Reshaping a nanobody against a bacterial Aha1-like protein

Our target is a protein from Bacillales that contains an Activator of Hsp90 ATPase homologue 1/2-like C-terminal domain. The site we are looking at is mostly helical, bordered by strands and loops, and it mixes hydrophobic side chains with several acidic ones.

Here is the target: MPITPEQAWAFLTSSEGAKLWLGHVANLTFSEGETFTSSDGISGQFRVVKPFRQFRLKWSMKDWEKPSTLQIRLLSDKPDQTTISFHQENLDHENTREQMKLHWEEVLNEIKQKFSMMERG

And here is our starting binder, a nanobody: AVQLQASGGGFVQPGGSLRLSCAASGFIFIVFHMGWFRQAPGKEREFVSYIRRGGGSTYYEDSVKGRFTISRDNSKNTVYLQMNSLRAEDTATYYCAAILRPKDHRKPTEADYWGQGTQVTVSS

This is the structural model for those sequences.
Amino acid sequence: MPITPEQAWAFLTSSEGAKLWLGHVANLTFSEGETFTSSDGISGQFRVVKPFRQFRLKWSMKDWEKPSTLQIRLLSDKPDQTTISFHQENLDHENTREQMKLHWEEVLNEIKQKFSMMERG
Amino acid sequence: AVQLQASGGGFVQPGGSLRLSCAASGFIFIVFHMGWFRQAPGKEREFVSYIRRGGGSTYYEDSVKGRFTISRDNSKNTVYLQMNSLRAEDTATYYCAAILRPKDHRKPTEADYWGQGTQVTVSS
């Protein structure tokens, strides 16, 4: 994506951006150890928060037997280019893994669409 | 097994209102965008309304804009269509649909899962 890691981080932690991966959650600080529950039935706990670089968190739906682990990495080879990577582990069912994979792909497409529409200038 | 159970249809006079509900099971509801489509006898199925999985963005066919409101309750795995100011041309079978990856997120034409439908009849 033609954005800096700082721009990607700012969007992911904004109200608009956070809805895409956490659902509707009020008053998030994105601090290590912080727990959350969204009105959409998503719950979790931040484990690693490295600004402009990485999130790692427990991420679960209401009816799941145990939480998954979600990791978001911001990878930048150039100052104005960033790759956003979503990786999710600890999903016990193949159908769940497939749906979550497609979900994160769609989240990435929505982020790309947002920054494509906001082109500087 | 995936189920999309639509309900709330019926007979109503022109100018009346109905509220359709669609209860979903068998898939991760918050992952899917949800839509309503309708089909009158002898016509092709047409797009009515669409709500993105986050619940914030909604889209409407021009003929229903301002009269119909789509909403979703992710805690109940349910999507709704509030239909106001109903007209004879709104008579159709209404189908809810679940869409994982829309090719056109403003006006999807295909869906991954379809409900059985509920009949709406607007007649004096």

Residues are numbered sequentially along each chain, not by an antibody scheme. Each round makes substitutions in the best design so far, which we call the template. Every structure and effect on binding is a computational prediction, presumably a sensible estimate, and none has been measured.

Round 1. We begin in the binder's CDR2 with Arg53→Asn. The arginine lies against the target's His103, hydrogen-bonds to it, and forms a salt bridge with Glu110. Predicted affinity falls, and we keep the starting design. The variant cannot be placed reliably, so we can only suspect that it misses those interactions.

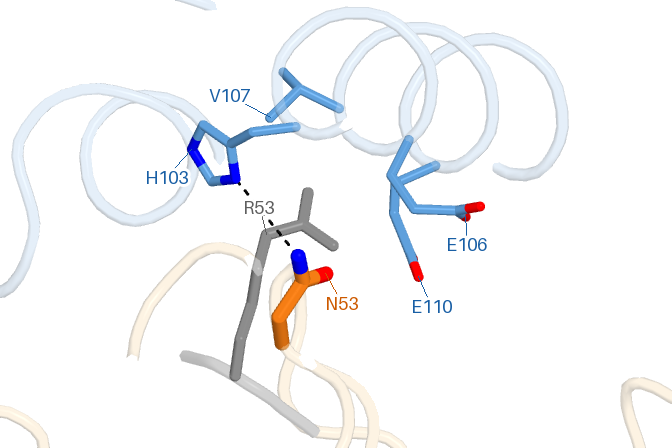
Arg53→Asn, with the old side chain in gray, the new in orange, and target His103, Glu106, Val107 and Glu110 in blue. Here and below, any dashes link polar atoms that lie close in one sampled model; the text follows the consensus of the predictions, so the two can differ.

Round 2. Next comes Gly56→Asp + Leu100→Ile. Gly56, in CDR2, has no lasting contact, while Leu100, in CDR3, rests on target Leu102. Predicted affinity rises, and both substitutions enter the template. Asp56 forms a salt bridge with target Lys19, and Ile100 still meets Leu102. The new charge pair may help, but neither change is tested alone.

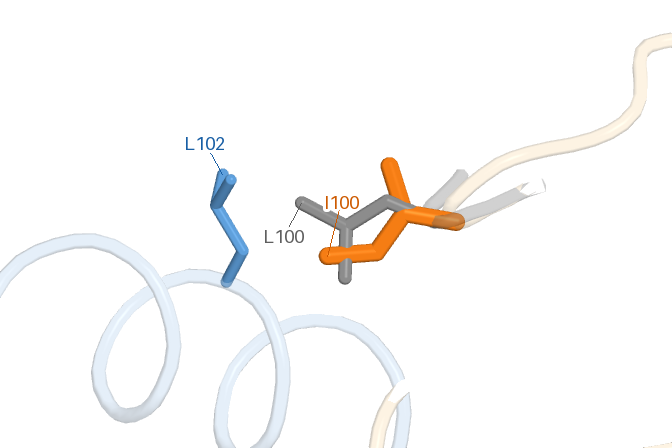
Leu100→Ile beside target Leu102.

Round 3. Now consider Arg53→Val + Arg101→Tyr. Arg53 engages target His103, Glu106 and Glu110, and Arg101, in CDR3, pairs with target Glu105. Predicted affinity falls sharply, so the template stands. No dependable binding arrangement emerges. Giving up two salt bridges to an acidic surface could be costly, though we cannot apportion the blame.

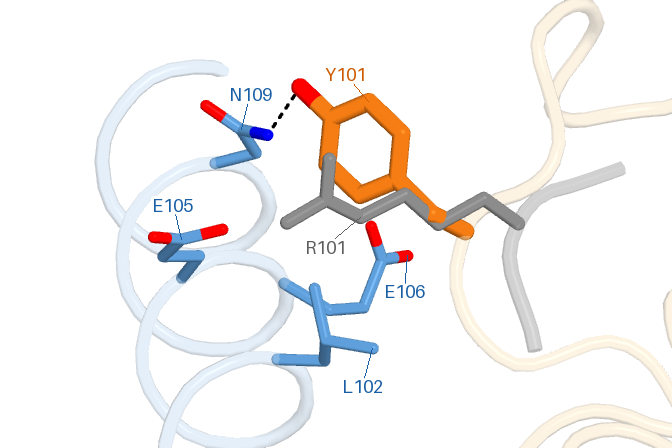
Arg101→Tyr near target Leu102, Glu105, Glu106 and Asn109.

Round 4. Arg53→Leu puts a hydrophobic side chain where arginine meets target His103, Glu106 and Glu110. The result is a fall in predicted affinity, and arginine stays. Leucine sits against His103 and Glu106, and binder His33 gains a hydrogen bond to Glu106. Apparently this does not repay the loss of arginine's polar interactions here.

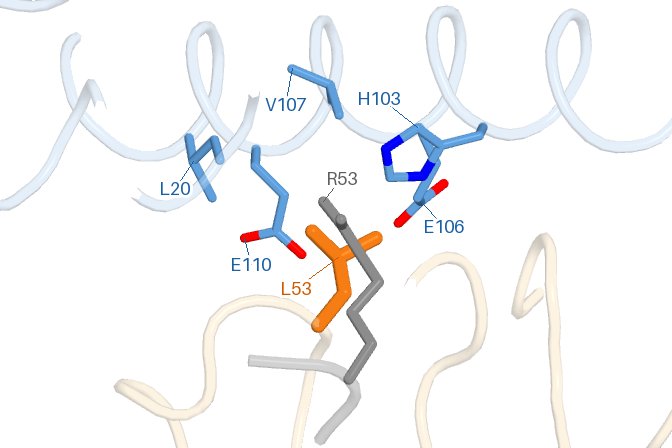
Arg53→Leu among target Leu20, His103, Glu106, Val107 and Glu110.

Round 5. We move to CDR1, where Val31→Phe enlarges a residue that leans on target His103. Predicted affinity falls a long way, and we keep valine. The nanobody no longer finds a convincing position, which suggests that an aromatic ring is too bulky for this spot.

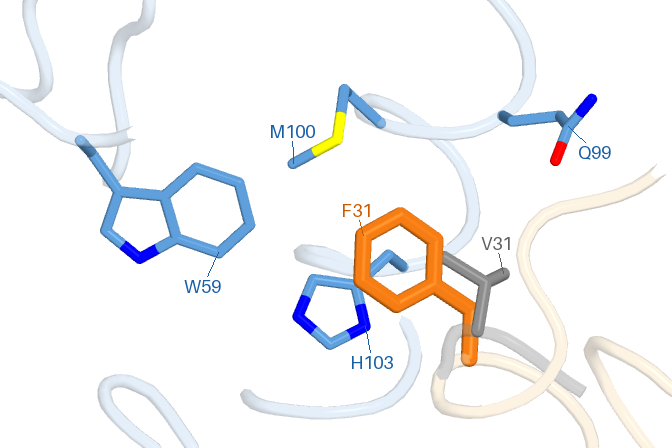
Val31→Phe with target Trp59, Gln99, Met100 and His103.

Round 6. Arg101→Lys preserves the charge of a residue that both packs against target Glu105 and forms a salt bridge with it. Predicted affinity holds about level, and the template is unchanged. Lysine retains the bridge, so either cation seems able to serve, although binder Arg53 loses its hydrogen bond to target His103.

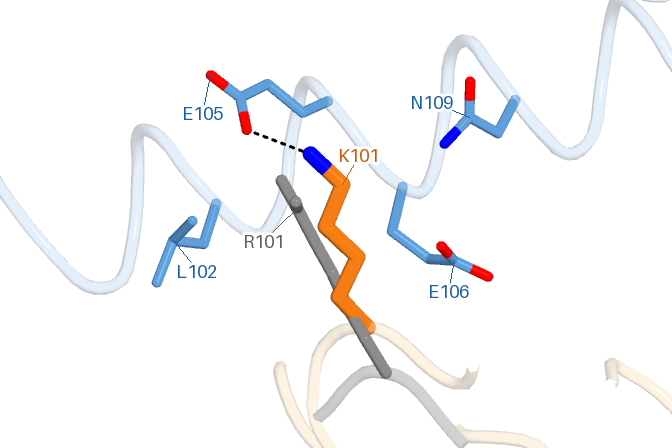
Arg101→Lys near target Leu102, Glu105, Glu106 and Asn109.

Round 7. His105→Phe alters a CDR3 residue with no consistent partner on the target. Predicted affinity hardly moves, and histidine stays. Phenylalanine finds no partner either, probably because this position lies outside the interface. The hydrogen bond from binder Arg53 to target His103 again disappears without evident cost.

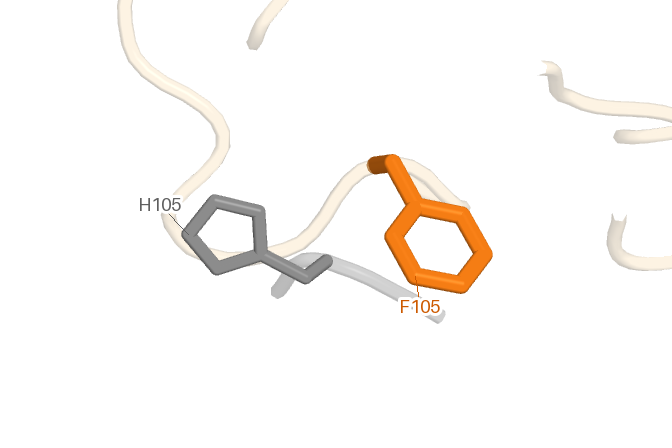
His105→Phe, with the old binder overlaid on the new pose and no target residue near enough to draw.

Round 8. We revisit Arg53→Asn, now with Asp56 and Ile100 in the binder. The arginine contacts target His103, Glu106 and Glu110. This time predicted affinity rises, and Asn53 joins the template. Asparagine only grazes His103 and Glu110, so the contacts do not explain the gain. Notice that one substitution can give opposite results in different backgrounds.

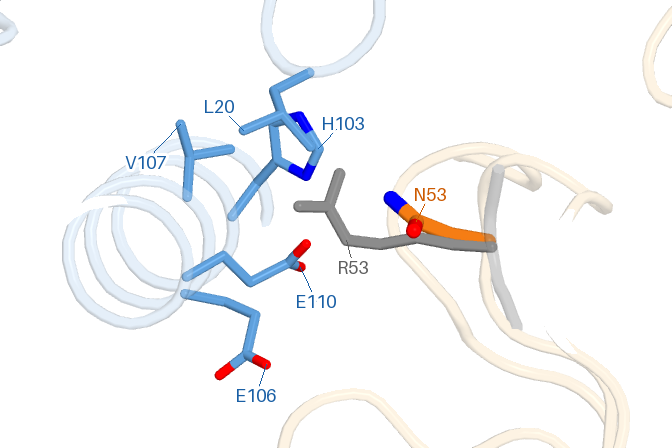
Arg53→Asn among target Leu20, His103, Glu106, Val107 and Glu110.

Round 9. Back in CDR1, we have Phe27→Thr + Val31→Thr. Phe27 just brushes target Gln99, while Val31 rests against Gln99 and His103. There is a steep fall in predicted affinity, and neither is kept. Both threonines hydrogen-bond to Gln99, and Thr31 still touches His103, but binder Phe32 loses its packing against Gln99. Polar groups must shed water to bind, and the new bonds may not cover that cost.

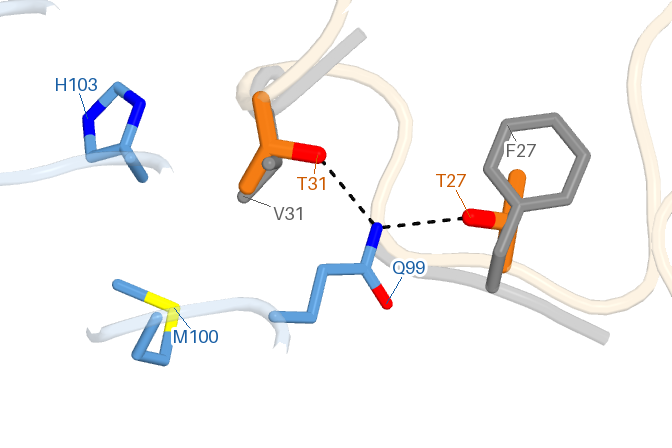
Phe27→Thr + Val31→Thr beside target Gln99, Met100 and His103.

Round 10. Take Gly54→Phe + Pro102→Arg. Gly54, in CDR2, scarcely reaches target His24 and Asp40, and Pro102, in CDR3, has no stable contact. Predicted affinity rises, and we carry both forward. Phe54 settles against target Leu20, Gly23, Asp40 and Ile42. Arg102 forms a salt bridge with target Glu106, while binder Arg52 loses its own bridge to that residue. Added packing, the new pairing or both could be responsible.

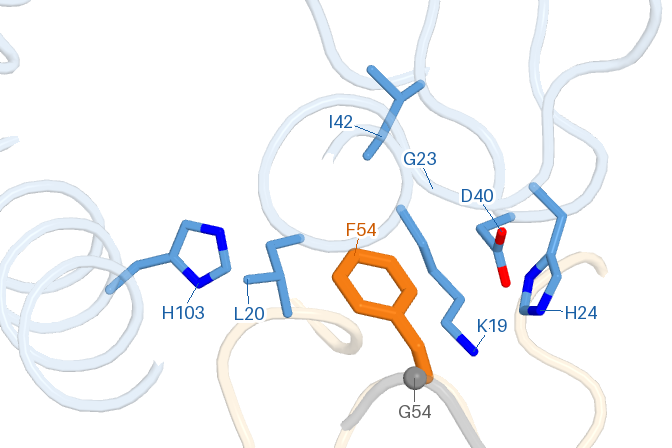
Gly54→Phe amid target residues including Leu20, Gly23, His24, Asp40 and Ile42.

Round 11. Here the pair is Ile28→Gln + Asp56→Trp. Ile28, in CDR1, nestles among target Met61, Thr96, Gln99 and Met100, with a backbone hydrogen bond to Gln99; Asp56 now only skims target Lys19. Predicted affinity falls heavily, and both are discarded. Gln28 keeps the backbone bond and hydrogen-bonds to target Trp64 and Thr96. Trp56 bonds to target Asp40, against which binder Asn74 stops packing. Lost hydrophobic contact with the methionines is one plausible cause, but the tryptophan may contribute.

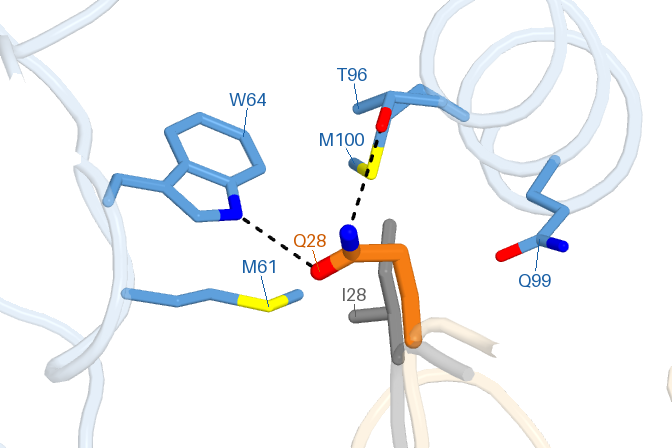
Ile28→Gln with target Met61, Trp64, Thr96, Gln99 and Met100.

Round 12. Arg101→Leu places a nonpolar residue where arginine forms a salt bridge with target Glu105. Predicted affinity rises, giving us a new template. Leucine lies across target Leu102, Glu105 and Glu106. CDR1 adjusts too: Ile30 reaches target Ile42, Val31 trades target Gln99 for Met100, and His33 hydrogen-bonds to Glu106, though Ile28 leaves target Met61. Since lysine changed little, compact packing seems worth more here than charge.

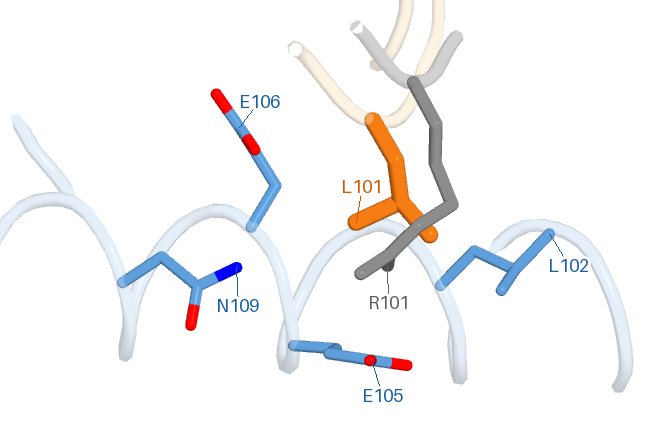
Arg101→Leu near target Leu102, Glu105, Glu106 and Asn109.

Round 13. We turn to Val31→Ile + Asn53→Arg. Val31 sits against target Met100 and His103, and Asn53 makes only glancing contact with His103. Predicted affinity falls markedly, and the template stays. Ile31 touches target Gln99 and His103, while Arg53 hydrogen-bonds to His103 and the backbone of target Leu20 and pairs with Glu110. However, the nanobody shifts, and its Ile28, Ile30 and Phe32 each lose a contact, which may outweigh the gains.

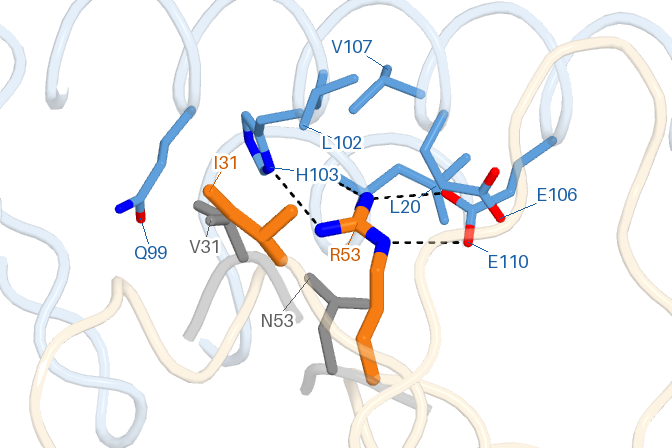
Val31→Ile + Asn53→Arg with target residues including Leu20, Gln99, His103 and Glu110.

Round 14. What about Asn53→Arg alone, replacing that light touch on target His103? Predicted affinity falls, though less than with the pair, and we retain asparagine. Arginine makes the same three polar interactions, yet binder Ile30, Val31 and Phe32 lose contact with target Asp40, Met100 and Gln99, respectively. Other contacts appear, but in this template arginine seems to unsettle a favorable CDR1 fit.

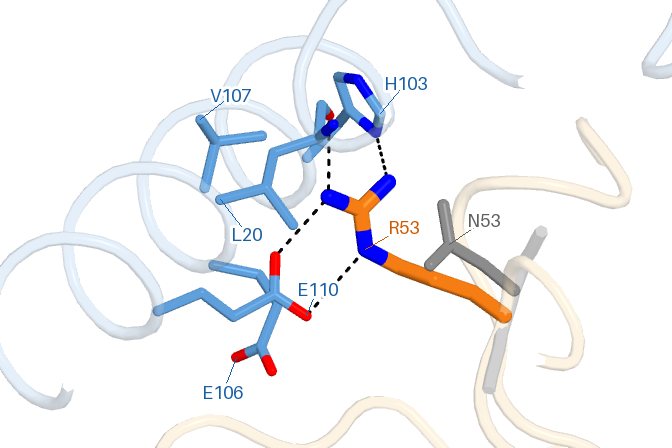
Asn53→Arg among target Leu20, His103, Glu106, Val107 and Glu110.

Round 15. Val31→Ile by itself adds one carbon to the side chain facing target Met100 and His103. We see predicted affinity fall, so valine remains. Isoleucine keeps both contacts and adds target Gln99, but binder Ile28 loses Met100 and Ile30 loses target Ile42. Even a little extra bulk appears to displace the neighbors.

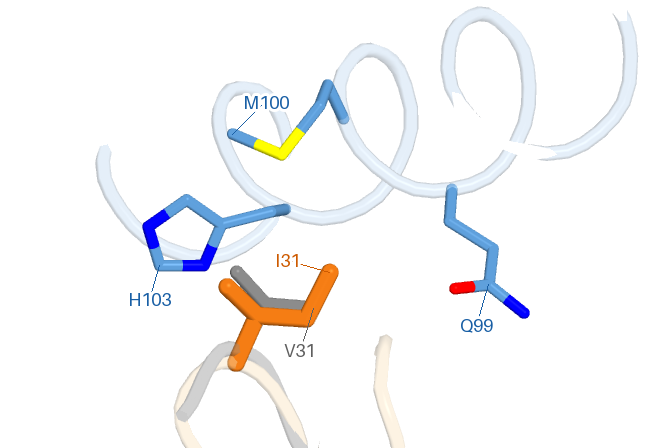
Val31→Ile beside target Gln99, Met100 and His103.

Round 16. Arg52→Phe replaces a CDR2 residue that forms a salt bridge with target Glu110. Predicted affinity falls, and the substitution is dropped. The ring finds no lasting contact. Binder Phe54 gains some packing, but Ile30 loses some, and the missing charge pair is a likely part of the cost.

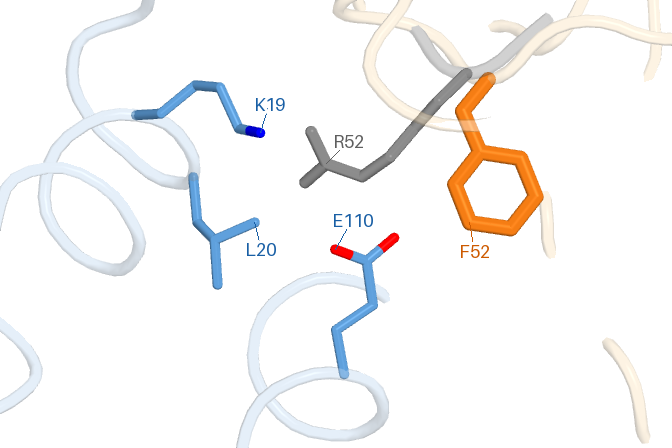
Arg52→Phe near target Lys19, Leu20 and Glu110.

The best design is therefore the template from round 12, with predicted affinity far above the start and a confidently modelled interface. It carries Arg53→Asn + Gly54→Phe + Gly56→Asp + Leu100→Ile + Arg101→Leu + Pro102→Arg.

Here is its sequence: AVQLQASGGGFVQPGGSLRLSCAASGFIFIVFHMGWFRQAPGKEREFVSYIRNFGDSTYYEDSVKGRFTISRDNSKNTVYLQMNSLRAEDTATYYCAAIILRKDHRKPTEADYWGQGTQVTVSS

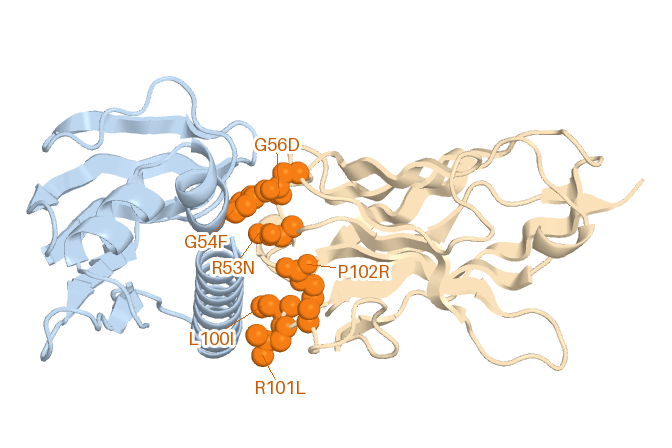
The final complex, with the target in pale blue, the binder in pale orange, and side chains that differ from the start as orange spheres.

So what does this target want? In CDR1, the predictions favor closely fitted hydrophobic residues: Ile28 against target Thr96, Gln99 and Met100, Ile30 against Asp40, Ile42 and Met61, a small Val31 against Met100 and His103, and Phe32 against Gln99. In CDR3, they favor aliphatic side chains at 100 and 101, over target Leu102. The best design also lays an aromatic Phe54 on target Leu22, Gly23, Asp40 and Ile42.

The target's acidic residues take selected polar partners. Binder Arg52 pairs with Glu110, and Arg102 with Glu106 and Glu110, while binder His33 and framework Asn74 hydrogen-bond to Glu106 and Asp40, respectively. Remember that Phe54 and Arg102 arrive together, as do Asp56 and Ile100, so their individual worth is unknown.

The predictions discourage enlarging Val31, exchanging Arg52 for phenylalanine and, on the evidence of paired substitutions only, making CDR1's hydrophobic residues polar. Binder position 53 depends on context, with arginine preferred at the start and asparagine later. Above all, extra hydrogen bonds and salt bridges do not assure higher predicted affinity when nearby packing suffers.